# Replacements in a minibinder against GroES

The target was the co-chaperonin GroES from Prochlorococcus marinus.

Target sequence: MAAVSLTVSTVKPLGDRIFIKVSASEEKTAGGILLPDSAKEKPQVGEVAQVGPGKLNDDGSRQTPEVSIGDKVLYSKYAGTDIKLGGDEYVLLSEKDILAVVG

Starting binder sequence: SAEERLIRRFLREFYRFLKRQGLSREDIRAWLEEARERGEAVIRELKKFGLSLRRMRKSMKRLLRNEKRRVRRFVEEARNQ

All structures and binding effects described here were predicted by computation, and none is an experimental finding.

## F49I

With F49I in place, the binder was predicted to fall far behind the starting design. The ring of F49, in binder helix 2, had rested against target V45 and V102, whereas the variant had no reliable binding pose. Isoleucine is also hydrophobic, but its shorter, branched side chain probably could not cover both valines.

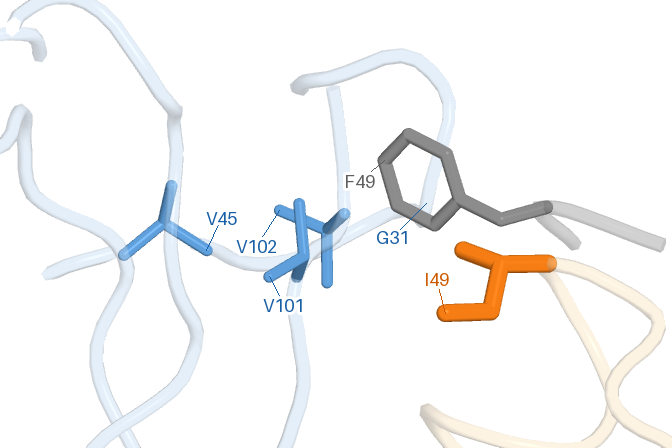
F49I near target V45 and V102, with the old side chain gray, the new one orange and target residues blue. Here and below, any dashes link polar atoms that lie close in one sampled model; the discussion ignores those that don't recur across predictions.

## R38F, F49Y and R69Y

Versus the starting design, this variant was predicted to bind better, and it became the running best. In helix 2, R38 had only grazed target E41, while F38 lay against E41, P43, S76 and L99. Y49 preserved the contacts with both target valines. In helix 3, R69Y traded a salt bridge to target D97 for packing against K96, and binder R70 lost its bridge to E41. The broad contact of F38 was a plausible source of the gain, though no replacement was tested alone.

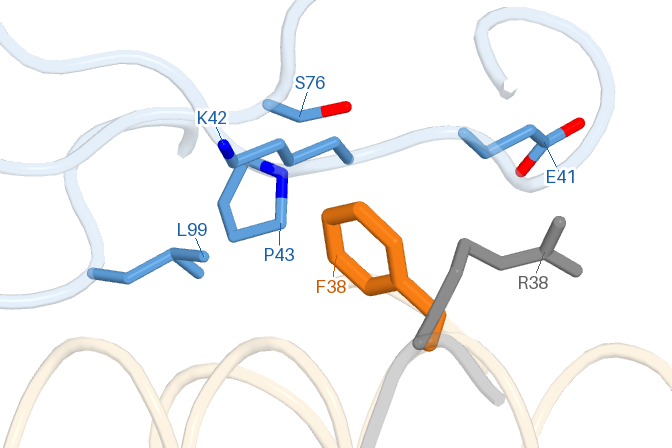
R38F beside target E41, P43, S76 and L99.

## Y49L, L51V and R62H

Upon these replacements, the complex was predicted to form far less readily, with no dependable pose. Y49L removed the ring, and L51V shortened a loop residue that had touched target V102. In helix 3, R62 had bridged to target E66, hydrogen-bonded to the I98 backbone and lain against L99. Histidine, shorter and mostly neutral, seemed unlikely to do all three.

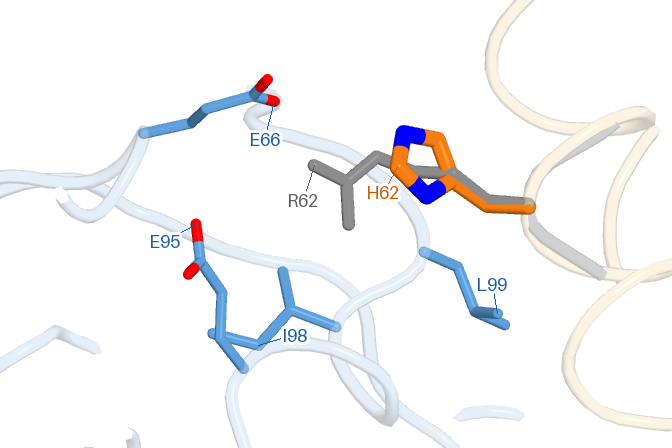
R62H laid onto the earlier design's pose, near target E66, I98 and L99.

## Y49F, R55K, R62L and Y69F

With these replacements in place, the binder appeared to underperform the running best by a wide margin and could not be placed confidently. Both tyrosines kept their rings, and F49 had been accommodated in the starting design. Suspicion therefore fell more on R55K, which altered a hydrogen-bond donor to the target V101 backbone, and R62L, which removed the charge facing target E66.

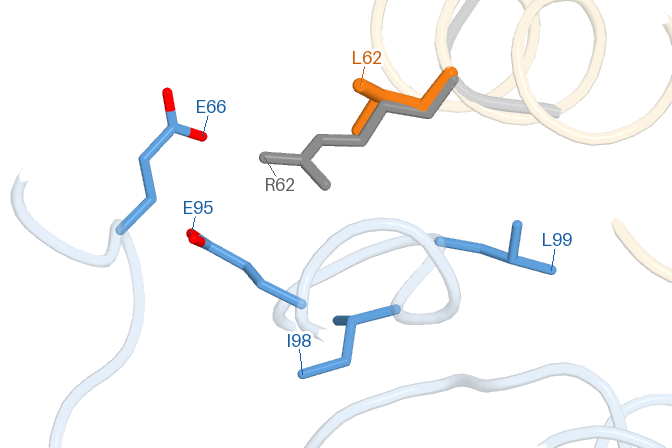
R62L laid onto the earlier design's pose, near target E66, I98 and L99.

## Y49L

Versus the running best, Y49L alone bound far worse in the prediction, leaving the pose uncertain. It was thus enough to account for the earlier result with L51V and R62H. Together with F49I, it suggested that target V45 and V102 needed the reach and flat face of an aromatic ring.

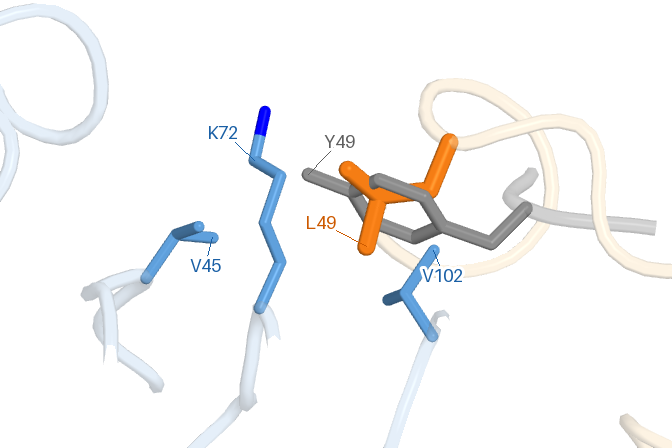
Y49L near target V45 and V102.

## L46F, Y49E, K58I and L63H

Upon these replacements, the modelled complex formed far less readily and had no trustworthy geometry. Y49E put a charge where the ring had met the target valines, a likely liability. L46F added bulk at target L74, L63H made a contact with L99 more polar, and K58I removed a charge near E66. Their separate effects remained unknown.

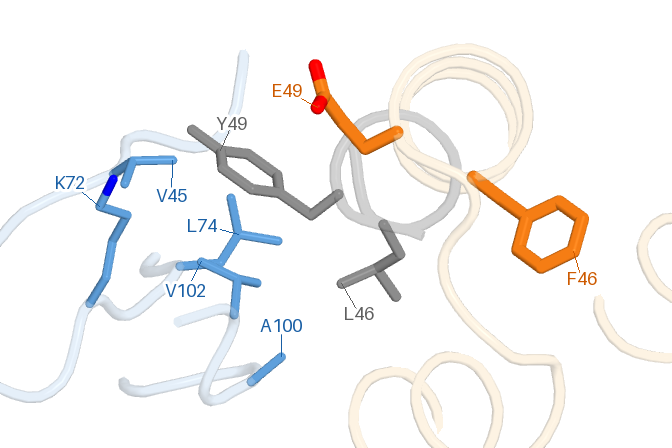
Y49E and L46F laid onto the earlier design's pose, near target V45, L74 and V102.

## E45L, L46I, K58E and R62Y

With this set in place, the binder was predicted to trail the running best badly, although Y49 remained. No convincing pose emerged. Binder E45 had packed against target P43 and L74, and L46 against L74. Besides reshaping those contacts, the variant removed both positive charges near target E66 and introduced a negative one, which may have repelled it.

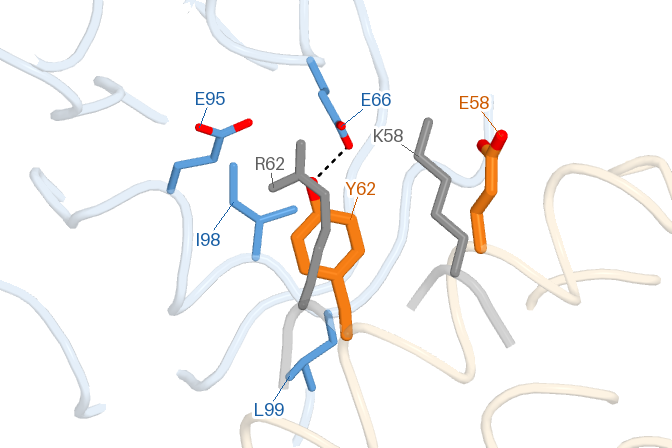
R62Y and K58E near target E66, I98 and L99.

## W31M, A41D, S59A and Y69R

Versus the running best, this variant was computed to bind better, and all four replacements were carried forward. R69 regained its salt bridge to target D97, despite the like charge of nearby K96. D41 in helix 2 sat more fully against target P43 than alanine had. S59A in helix 3 gave up a hydrogen bond to the target L99 backbone, while position 31 made no lasting contact before or after.

Elsewhere, binder R70 recovered its bridge to target E41, N66 shifted its hydrogen bond to the D97 backbone, and F38 lost touch with L99. The restored salt bridges may have helped, but the credit could not be divided.

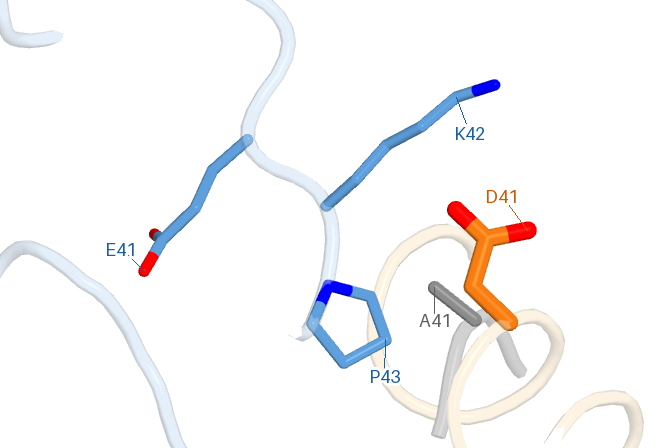
A41D beside target E41, K42 and P43.

## A59P

Upon A59P, the complex was predicted to form far less readily. Alanine had brushed target L99 and A100. Proline packed against A100, but binder R55 and N66 lost their hydrogen bonds to the target backbone, and F38 left S76. Proline lacks a backbone NH and probably distorted helix 3.

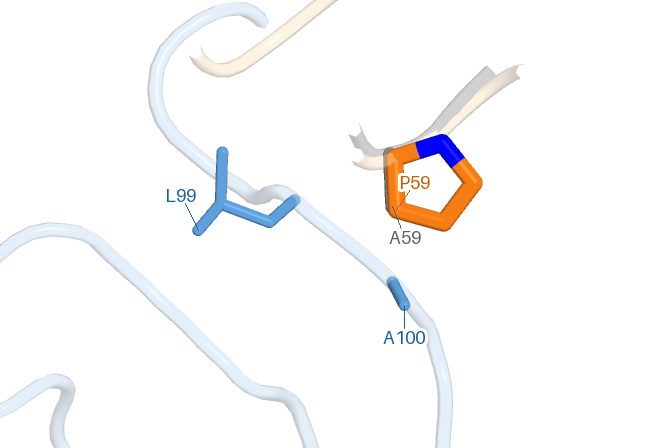
A59P beside target L99 and A100.

## K58R

With K58R in place, the binder appeared to roughly match the running best, and K58 was retained. Both side chains formed a salt bridge from helix 3 to target E66, suggesting that either long, positive residue served.

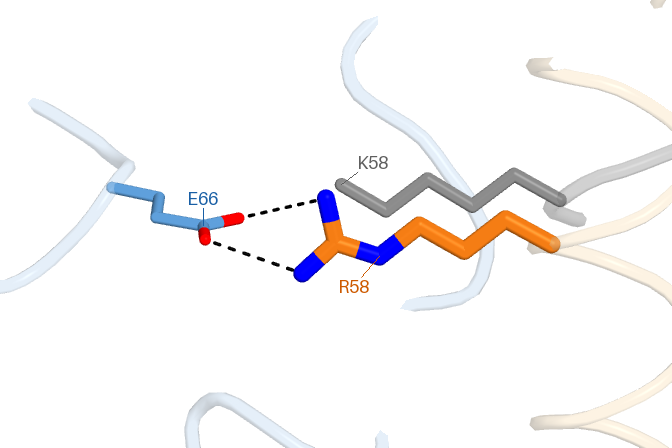
K58R beside target E66.

## D41V, V42W and Y49W

Versus the running best, this variant was predicted to bind far worse, without a credible pose. Binder D41 and V42 had both rested on target P43, and Y49 on V45 and V102. The two bulky tryptophans may have crowded helix 2 away from the target, though neither was tested separately from D41V.

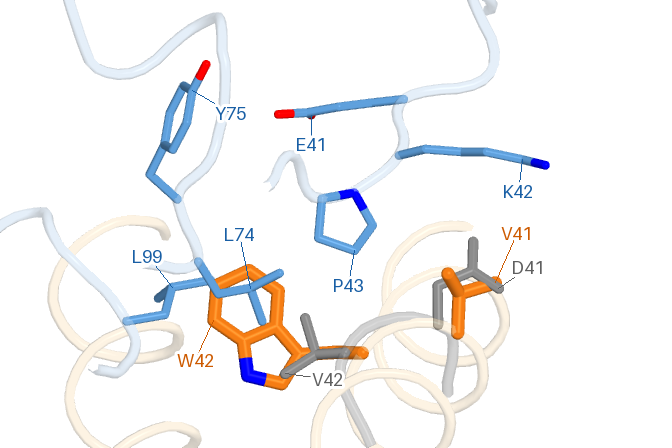
V42W and D41V laid onto the earlier design's pose, near target K42, P43 and L74.

## F38Y, R55K and R70M

Upon these replacements, the computed complex formed less readily. Y38 kept contact with target E41, K42 and P43, and exchanged S76 for K77, to whose backbone it hydrogen-bonded. However, K55 lost the bond to the target V101 backbone, and M70 the bridge to E41. Binder R62 and N66 also lost backbone bonds to target E95 and D97. These losses along helix 3 probably outweighed the new bond.

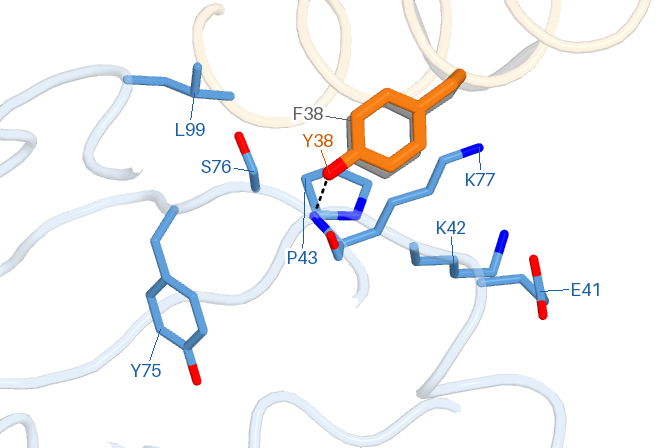
F38Y beside target E41, K42, P43 and K77.

## F38M, R55S and R70E

With these replacements in place, the binder was predicted to underperform the running best severely. Neither M38 nor S55 held a steady target contact. E70 touched target Y78 but could not bridge to E41, and binder R62 and N66 again lost backbone bonds. A new hydrogen bond from binder E67 to Y78 did not compensate. Losing the ring at 38 or reversing the charge at 70 could have explained the steeper drop than in the previous variant.

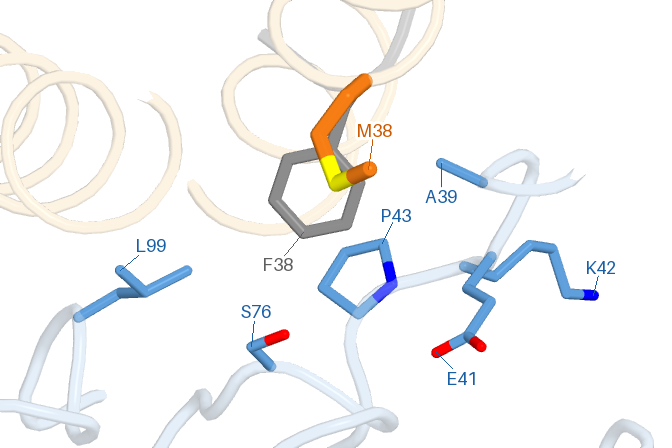
F38M near target E41, K42, P43 and S76.

## R69W

Versus the running best, R69W bound worse in the prediction. The salt bridge to target D97 disappeared, tryptophan only skimmed K96, and binder N66 moved its hydrogen bond off the D97 backbone. Pairing with D97 seemed worth more than escaping the positive charge of K96.

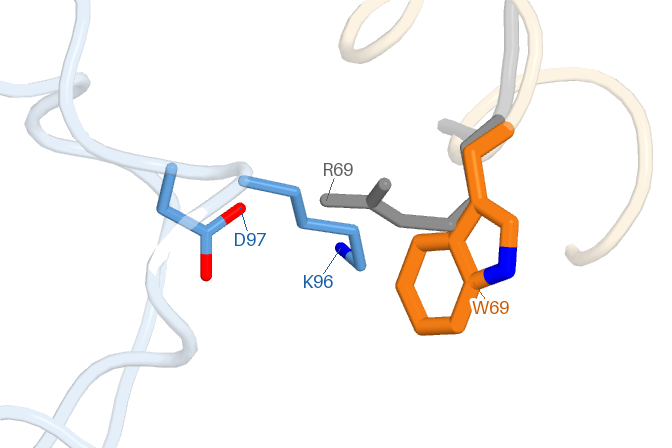
R69W near target K96 and D97.

## N66V

Upon N66V, the complex was predicted to form more readily, and this variant became the running best. N66, in helix 3, had packed against target D97 and hydrogen-bonded to its backbone. Valine gave up the bond, kept the packing and added contact with target A79. A compact nonpolar group probably fitted this spot well and cost less to bury than an amide.

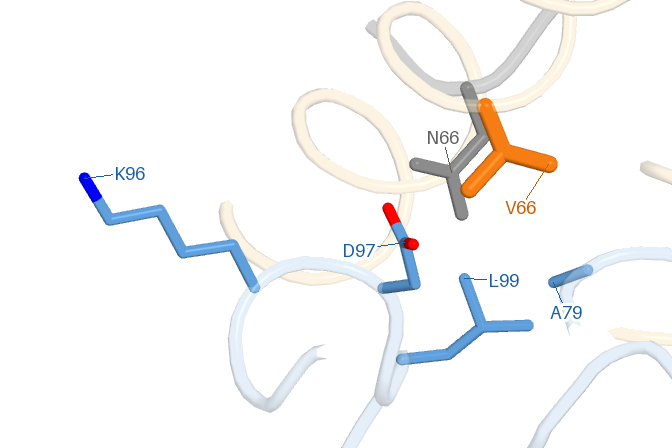
N66V beside target A79 and D97.

## D41S, R55E and R65Q

With these replacements in place, the binder appeared to underperform the running best. D41, by then bridged to target K42 as well as resting on P43, became a serine that hardly reached either. In helix 3, E55 lost a marginal contact with target V101, and Q65 lost the packing against K96. Binder A59 and V66 also left target L99 and A79. New packing by binder E45 on P43 and R69 on K96 evidently did not offset these losses.

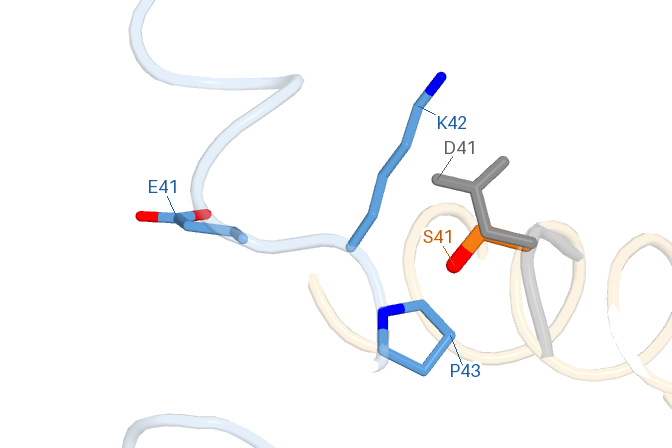
D41S near target K42 and P43.

## The final design

The best design overall was the N66V variant, which also carried W31M, R38F, A41D, F49Y and S59A. It was predicted to bind far better than the starting design, with a confidently modelled interface.

Final binder sequence: SAEERLIRRFLREFYRFLKRQGLSREDIRAMLEEAREFGEDVIRELKKYGLSLRRMRKAMKRLLRVEKRRVRRFVEEARNQ

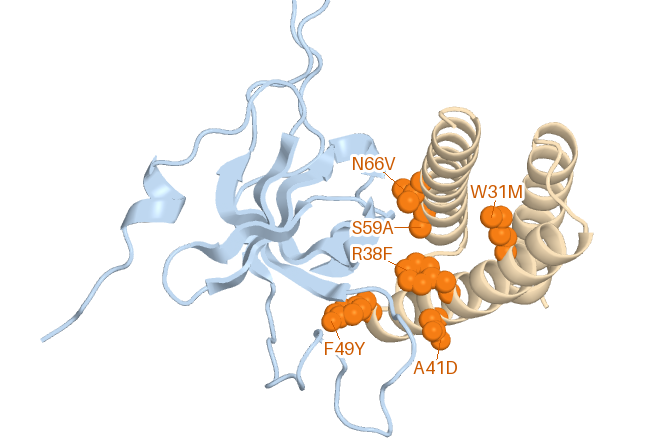
The final complex, with the target pale blue, the binder pale orange and side chains that differ from the start as orange spheres.

## What this target wants from a binder

Along binder helix 2, the predictions favored tyrosine or phenylalanine at 49, against target V45 and V102. The best design also placed F38 over target E41, K42, P43 and S76, and D41 beside K42, though both arrived with other replacements. Binder V42, E45, L46 and the loop residue L51 completed the packing on target P43, L74 and V102.

Along helix 3, the predictions favored positive side chains facing the target's acidic residues: lysine or arginine at 58 for E66, and arginine at 69 for D97. Binder R62 joined E66 to the backbone of target E95 and I98, and every variant replacing it fared badly, although none changed it alone. Small nonpolar residues suited 59 and 66, against target L99 and A79, while R65 and R70 rested on K96 and Y78.

The clearest choices to avoid were leucine or isoleucine at 49, proline at 59 and tryptophan at 69. Combinations that crowded helix 2 with tryptophans or put acids in place of helix 3's positive residues were also predicted to bind worse.